# Substitutions in a minibinder against a DUF4406 domain-containing protein

The target is a DUF4406 domain-containing protein.

Target sequence: MTDKPMLILIAGPYRSGTDGDPQAMASNLARLEAAAWPVFAAGHVPVIGEWVALPVLRSAGAGPTDPLADQVLYPTAERLLAHCDAVLRLPGDSTGADQDVATARRRGLPIYHDANEIPRRTPQETA

Starting binder sequence: DDDEDEDLIIFQALAYAIFSLFLRNKERAKDPEAFGEEFKRSFEVIEEKAENDPDLSDEAKEEFAYQLDRMKQRLDELIEELKKR

Here is the predicted structure of the unmutated complex.
């Protein structure tokens, strides 16, 4: 446990199990985003790989079901994770999230499976 | 082979995402000044990560620091608006 804020990657399903359905992917992203506030309320900096990777993909003229998507999404997530201090792995099957967890394990980073497991940093506003 | 400064794009997207989180949640603040300071602390974390990134050029680090300063200035303006309410 540390008093300094962590950059925490929220990892979970986005494309997995959707068969490319845009509404199912949007629902998965909303679930990832719903975890951001609990991470922030614990005193840390939340990040979702899709927040970073989807704009990169869009700037290349592609969407998440484009054949190029894996060539952008996975390297972008890998570069992002290199800066993170921990991973929050949300439930559900996801190749990308499994890769994120594997990378975090190799680096010896904390891996949380529920926001309640994240050590709370002392918030300045409540002291 | 790859875009130079791809990490710059990553940091810019992350900064934007954090600023968007502030915008979505600023009405929940009990103490606007303390709330804003916590988000500025998040920008400082991100800036420190960028400053320590060996794959960013000095020029890219300077550009990102400038962009974060502009975001912090905008955040301060929004905090002042919240304090008047």
């Amino acid at each position: 446990m540390t008093d300094k804020p962590m950059l925490i990657l929220i990892a979970g399903p986005y494309r997995s199990g959707t068969d490319g359905d845009p509404q199912a992917m949007a629902s998965n992203l909303a679930r990832l985003e719903a975890a951001a506030w609990p991470v922030f309320a614990a005193g840390h900096v939340p990040v979702i790989g899709e927040w970073v990777a989807l704009p990169v993909l869009r700037s290349a003229g592609a969407g998440p079901t484009d054949p190029l998507a894996d060539q952008v999404l996975y390297p972008t997530a890998e570069r992002l994770l290199a800066h993170c201090d921990a991973v929050l792995r949300l439930p559900g099957d996801s190749t990308g999230a499994d890769q994120d967890v594997a990378t975090a394990r190799r680096r010896g980073l904390p891996i949380y499976h529920d926001a309640n497991e994240i050590p709370r940093r002392t918030p300045q506003e409540t002291a | 082979d790859d875009d130079e400064d791809e990490d710059l794009i990553i940091f810019q997207a992350l900064a934007y995402a954090i600023f968007s989180l502030f915008l979505r949640n600023k009405e929940r603040a009990k103490d606007p000044e303390a709330f804003g300071e916590e988000f500025k602390r998040s920008f400082e974390v991100i800036e420190e990560k960028a400053e320590n990134d060996p794959d960013l050029s000095d020029e890219a680090k300077e550009e990102f620091a400038y962009q974060l300063d502009r975001m912090k200035q905008r955040l301060d303006e929004l905090i002042e608006e919240l304090k008047k309410r």

All structures and effects on binding described here are computed predictions, not laboratory measurements.

Round 1. Ile10Met outperforms the starting design in silico and becomes the incumbent, the design on which further substitutions are made. In the binder's first helix, Ile10 rests against target Val52 and Arg79. Methionine keeps both contacts and adds target Leu80, while binder Ile46 gains a contact with target Val45. A longer, unbranched side chain probably reaches further into this largely nonpolar patch.

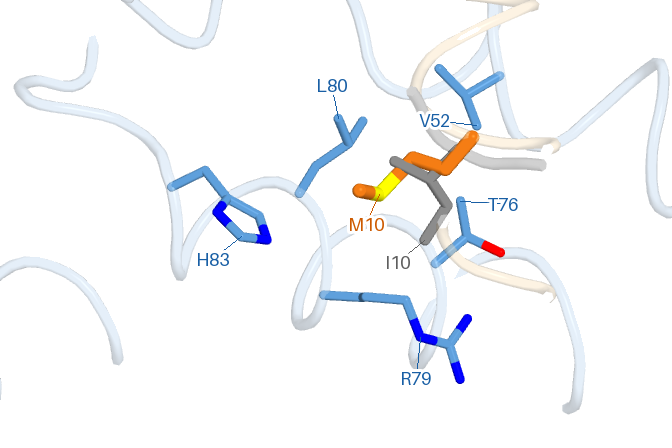
Ile10Met, with the old side chain gray, the new one orange, and target Val52, Thr76, Arg79, Leu80 and His83 blue. Throughout, dashed lines are the polar contacts of just the one model drawn; the discussion ignores those that don't recur across predictions.

Round 2. Ala17Ile + Lys49Glu underperforms by a wide margin and is dropped. In the incumbent, first-helix Ala17 lies against target Trp51, and second-helix Lys49 touches target Leu7 and His83, hydrogen-bonds to the His83 backbone and forms a salt bridge with Asp85. The variant cannot be placed reliably on the target. Crowding at Trp51 and repulsion from Asp85 are both plausible causes.

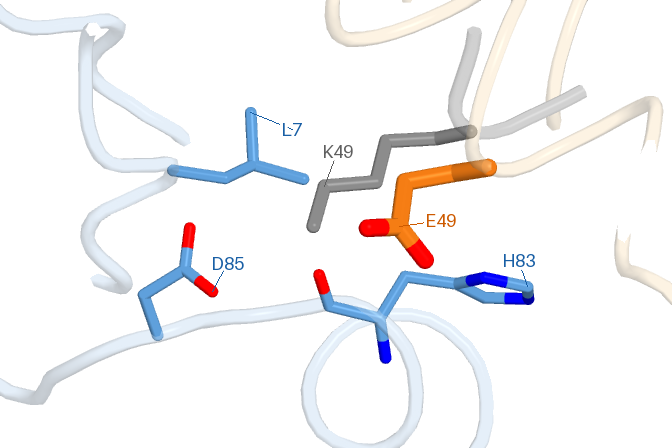
Lys49Glu beside target Leu7, His83 and Asp85.

Round 3. With Ile18Ser + Val45Ile, the design greatly underperforms, so the incumbent stays. First-helix Ile18 covers target Val45 and Pro46, whereas the small, polar serine finds no lasting partner. On the second helix, binder position 45 keeps target Pro5 but trades target Val45 for Lys4. Binder Ile46 and Lys49 also lose nonpolar contacts. Uncovering target Val45 may be the main cost, and both substitutions could contribute.

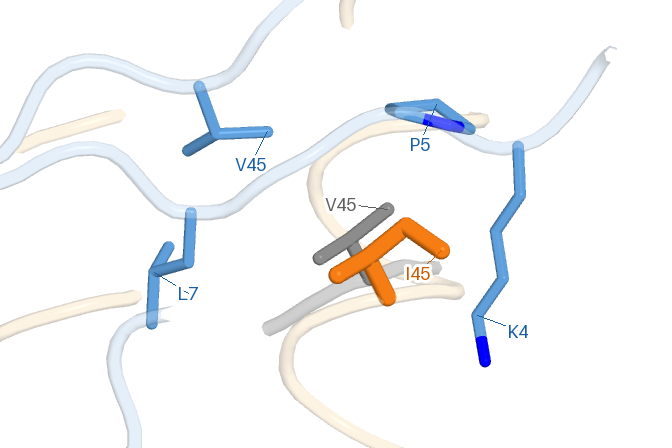
Binder Val45Ile with target Lys4, Pro5, Leu7 and Val45.

Round 4. Glu6Asp + Met10Ala underperforms in silico and is set aside. At position 6 of the first helix, aspartate preserves the salt bridge to target Arg79. Alanine at position 10, however, only grazes target Val52 and Leu80 and no longer reaches Arg79. Lost packing seems the likelier explanation, although the shorter acid is not tested alone.

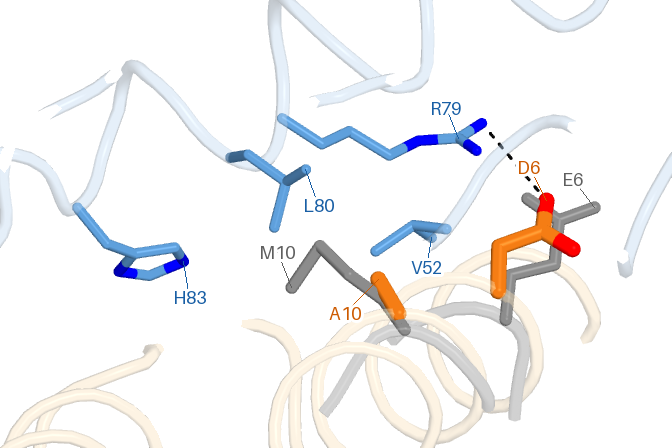
Glu6Asp + Met10Ala near target Val52, Arg79, Leu80 and His83.

Round 5. The single substitution Leu14Phe underperforms the incumbent and is not kept. Leu14, midway along the first helix, meets target Val47, and phenylalanine adds target Leu7 and Val45. These extra contacts do not explain the decline. The rigid ring may simply suit the available space less well than leucine does.

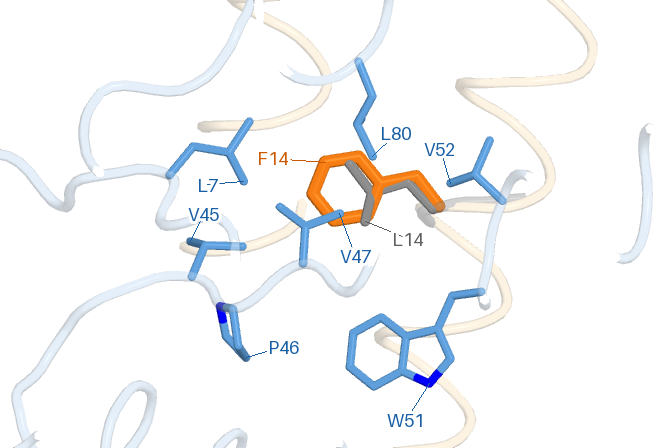
Leu14Phe among target Leu7, Val45, Pro46, Val47, Trp51, Val52 and Leu80.

Round 6. Met10Phe + Leu14Tyr underperforms severely, leaving the incumbent in place. Both rings retain the old contacts. Phe10 adds target Thr76 and His83, while Tyr14 adds target Leu7, Leu80 and His83, with a hydrogen bond to the histidine. Further away, binder Ile18 loses target Pro46 and binder Ile46 loses target Val45. Two bulky rings one helical turn apart may prop the binder out of position.

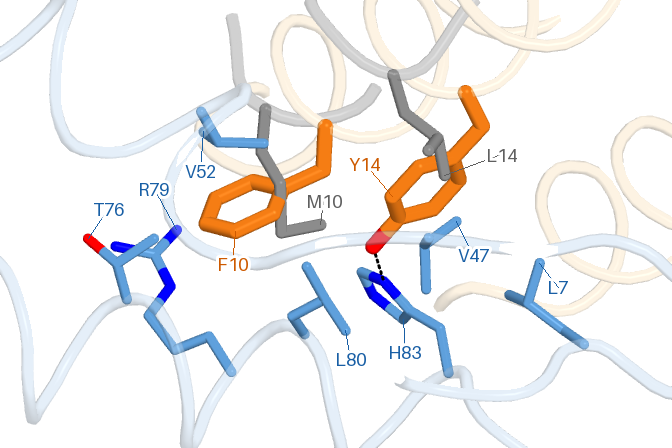
Met10Phe + Leu14Tyr with target Leu7, Val47, Val52, Thr76, Arg79, Leu80 and His83.

Round 7. For Glu6Asp + Ile46Glu, the computed result is a large underperformance, and neither is retained. The incumbent's Glu6 pairs with target Arg79, and its second-helix Ile46 leans on target Val45. No dependable arrangement emerges for the variant, so its contacts are unknown. Since Asp6 keeps its salt bridge in round 4, suspicion falls on placing a charge beside a nonpolar valine, though that remains an inference.

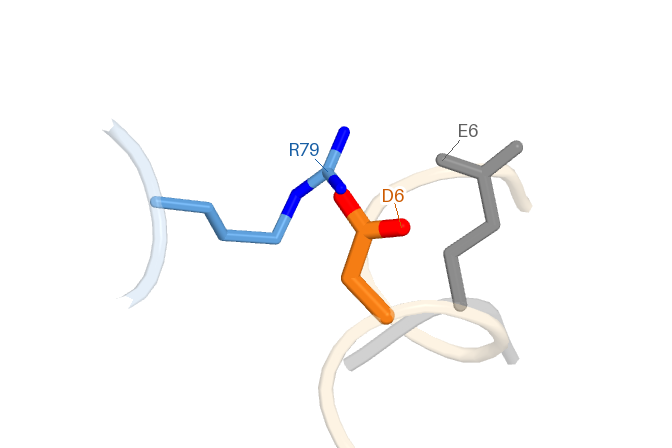
Glu6Asp beside target Arg79, with the variant superimposed on the earlier design's pose.

Round 8. Asp7Glu + Glu38Phe underperforms and is discarded. Either acid at first-helix position 7 forms a salt bridge with target Arg79. On the second helix, Phe38 still touches target Phe40 but cannot replace the glutamate's salt bridge to target Arg121. That loss may matter, as may the contacts that binder Ile18 and Ile46 give up with target Pro46 and Val45, respectively.

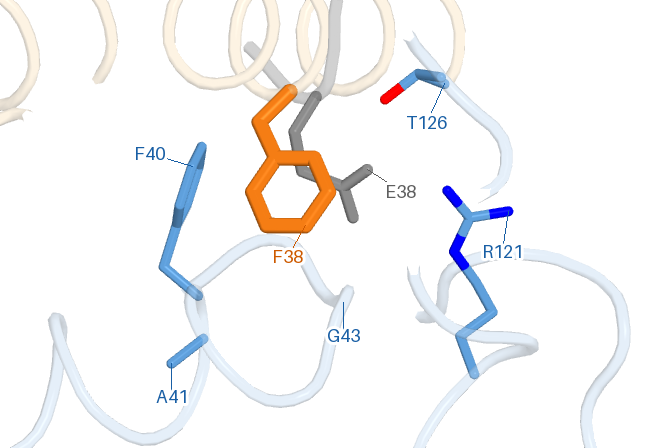
Glu38Phe near target Phe40, Ala41, Gly43, Arg121 and Thr126.

Round 9. The pair Phe11Leu + Leu14Val heavily underperforms in silico, and the incumbent stands. First-helix Phe11 lies against target His83, whereas leucine there holds no consistent contact. Val14 still meets target Val47, but binder Ile46 loses target Val45. Shrinking both side chains probably leaves the interface underfilled, and valine is also less favorable in a helix than leucine.

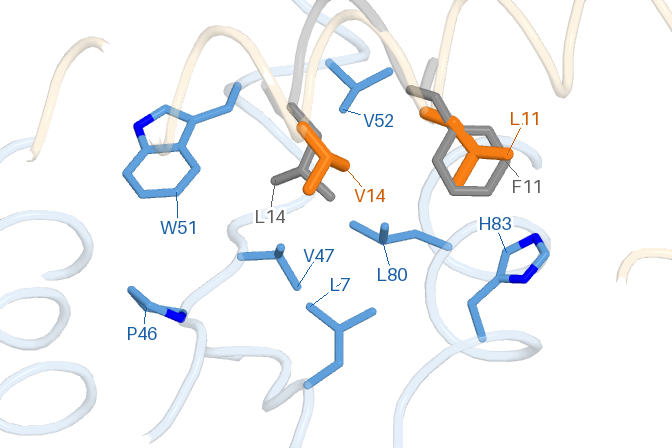
Phe11Leu + Leu14Val with target Leu7, Pro46, Val47, Trp51, Val52, Leu80 and His83.

Round 10. Phe39Leu roughly matches the incumbent and is not adopted. Second-helix Phe39 contacts target Phe40, which leucine only brushes. Binder Phe35 now reaches that same target ring, perhaps making up the difference.

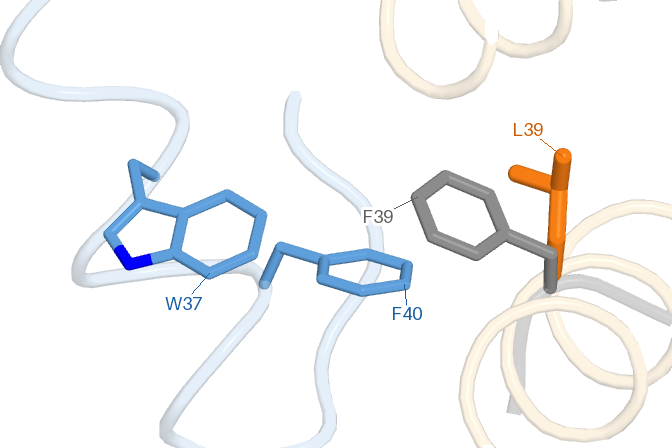
Phe39Leu beside target Trp37 and Phe40.

Round 11. Ile18Phe + Leu21Phe outperforms in silico, and both join Met10 in the new incumbent. Phe18 keeps target Val45 and Pro46 and adds Phe40. One turn along the first helix, Leu21 only skims target Trp37 and Pro46, but Phe21 settles against both, as well as Ala36, Phe40 and Trp51. Binder Leu14 and Phe35 also gain target Val52 and Phe40, respectively. This aromatic part of the target seems to have room for broad rings, although neither substitution can be credited alone.

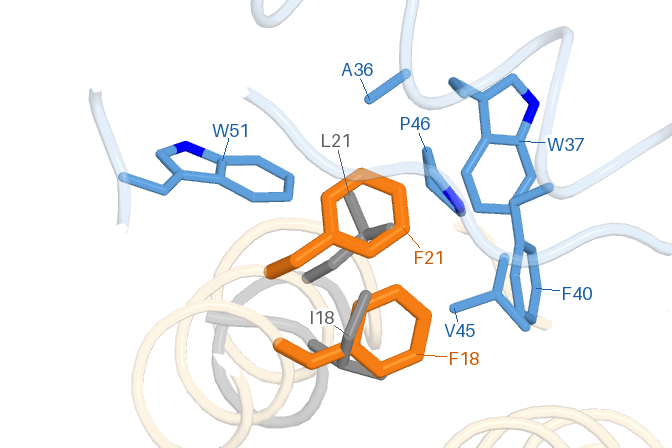
Ile18Phe + Leu21Phe among target Ala36, Trp37, Phe40, Val45, Pro46 and Trp51.

Round 12. Glu6Arg + Leu14Ala underperforms the new incumbent and is dropped. Arg6 still touches target Arg79, but two neighboring positive charges replace a salt bridge. Ala14 gives up target Val47 and keeps only a glancing contact with Val52. Repulsion and lost nonpolar packing could each account for the result.

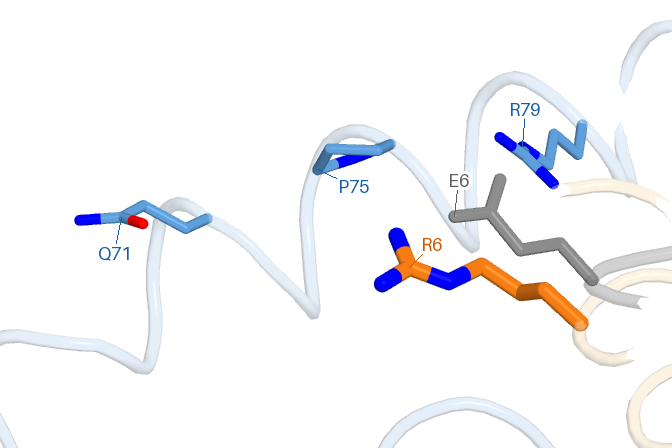
Glu6Arg with target Gln71, Pro75 and Arg79.

Round 13. With Asn25Phe + Glu38Lys, the design underperforms in silico, so neither carries forward. First-helix position 25 touches target Trp37 before and after. Lys38 stays against target Phe40 and hydrogen-bonds to the backbone of Phe40 and Ala41, but the salt bridge to Arg121 is gone. Binder Phe21 also loses target Pro46, and binder Arg28 loses target Trp37. Together with round 8, this suggests a preference for an acid at position 38.

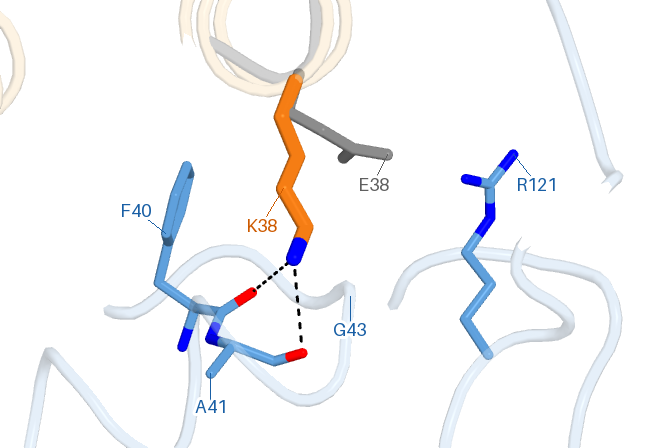
Glu38Lys near target Phe40, Ala41, Gly43 and Arg121.

Round 14. Phe11Tyr + Arg28Gln underperforms by a large margin and is rejected. Tyr11 keeps the contact with target His83 and adds a hydrogen bond to it. Late in the first helix, Gln28 lacks the arginine's contact with target Trp37, while binder Leu14 and Ile46 lose target Val52 and Val45, respectively. A new hydrogen bond must repay the cost of shedding water, and this one may offer too little to offset the lost packing.

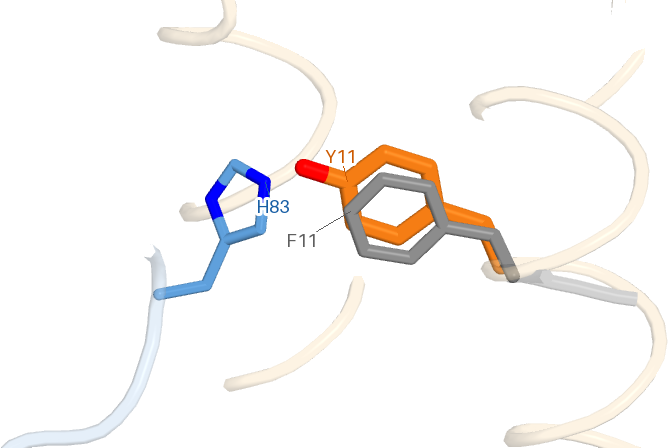
Phe11Tyr beside target His83.

Round 15. Phe11Trp + Phe35Leu outperforms the incumbent in silico and replaces it. The partners are unchanged: position 11 meets target His83, and second-helix position 35 meets target Trp37 and Phe40. Binder Arg41 and Lys49 even lose packing against target Pro5 and His83, respectively, so the contacts do not explain the gain. Tryptophan may cover the histidine better, or leucine may fit more easily among the surrounding rings.

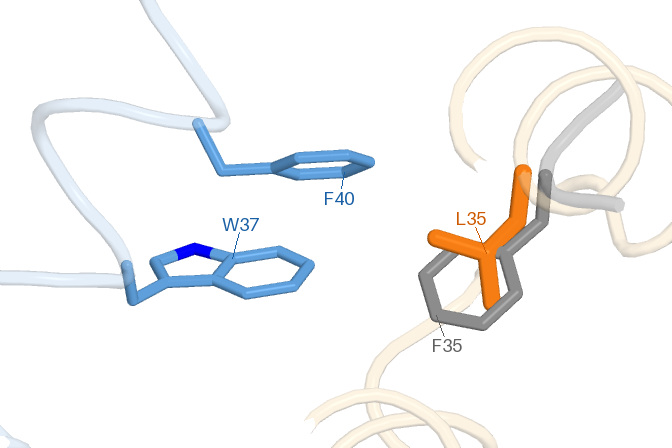
Phe35Leu with target Trp37 and Phe40.

Round 16. Ala17Gly + Val45Phe comes out about level with the incumbent, which stays. Glycine leaves only a faint contact with target Trp51. Binder Phe45 keeps target Pro5 and Val45 and adds Met6 and Leu7, and binder Asp53 gains a hydrogen bond to target His83. Meanwhile, binder Ser42 loses target Val45 and binder Lys49 loses target Leu7, so gains and losses may cancel.

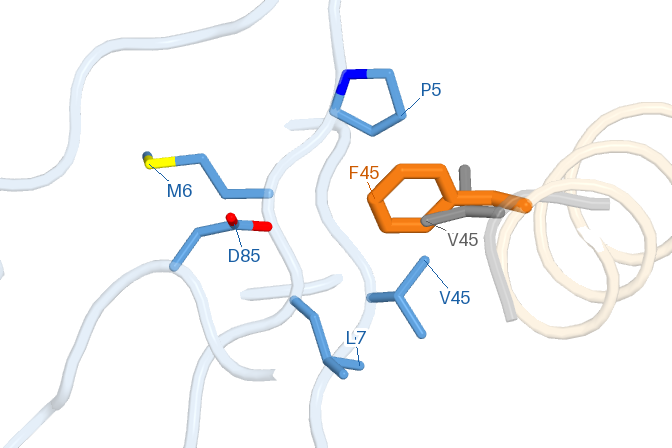
Binder Val45Phe among target Pro5, Met6, Leu7, Val45 and Asp85.

Round 17. Val45Phe alone performs about the same as the incumbent in silico and is not kept. The ring again adds target Met6 and Leu7, while binder Ser42 loses target Val45 and binder Arg24 loses its salt bridge to target Glu33. Extra bulk here appears to exchange one contact for another. The similar outcome in round 16 implies that Ala17Gly has little effect in this setting.

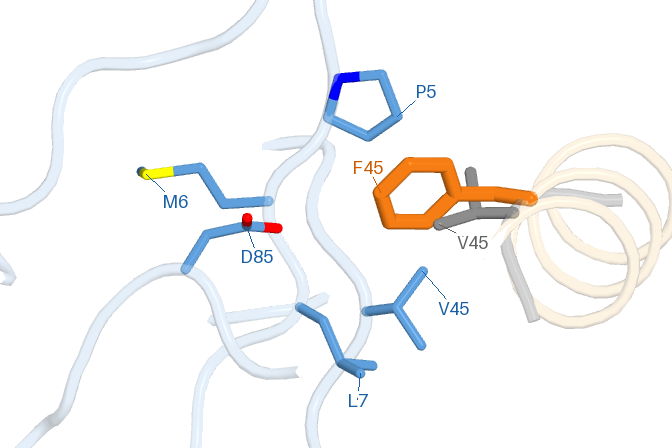
Binder Val45Phe with target Pro5, Met6, Leu7, Val45 and Asp85.

The best design overall is the incumbent from round 15, carrying Ile10Met + Phe11Trp + Ile18Phe + Leu21Phe + Phe35Leu. It far outperforms the starting design in silico, and its interface is predicted with confidence.

Final binder sequence: DDDEDEDLIMWQALAYAFFSFFLRNKERAKDPEALGEEFKRSFEVIEEKAENDPDLSDEAKEEFAYQLDRMKQRLDELIEELKKR

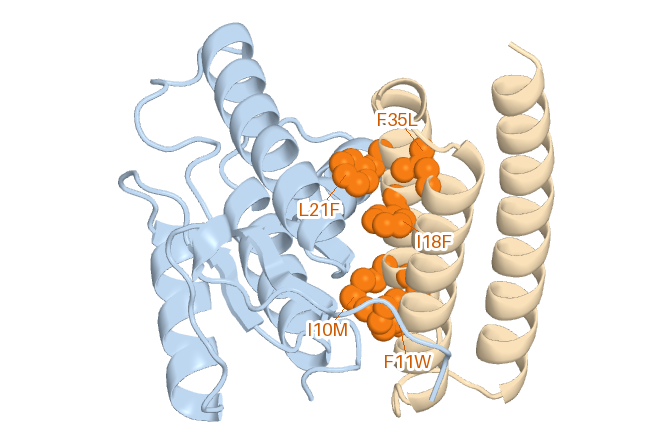
The final complex, with the target pale blue, the binder pale orange and the side chains that differ from the start as orange spheres.

The predictions favor a nonpolar face on the binder's first helix, with each side chain sized to its site. Position 10 does best with flexible methionine against target Val52, Arg79 and Leu80. Position 14 favors leucine against target Val47: every design with a larger or smaller residue there underperforms, though only phenylalanine is tested alone. Phenylalanines at 18 and 21 together suit the patch around target Trp37, Phe40 and Pro46. Tryptophan at 11, facing target His83, is favored in combination with leucine at 35.

Around this core, the predictions favor keeping complementary charges: binder Glu6 and Asp7 with target Arg79, binder Glu38 with target Arg121, and binder Lys49 with target Asp85. Binder positions 39 and 45 tolerate leucine and phenylalanine, respectively, without benefit. Judging from paired substitutions, the things to avoid are removing or reversing those charges, putting polar residues at binder positions 18 or 46 beside target Val45, and adding large rings at 10 and 14. An extra contact or hydrogen bond does not by itself improve predicted binding, especially when packing is lost elsewhere.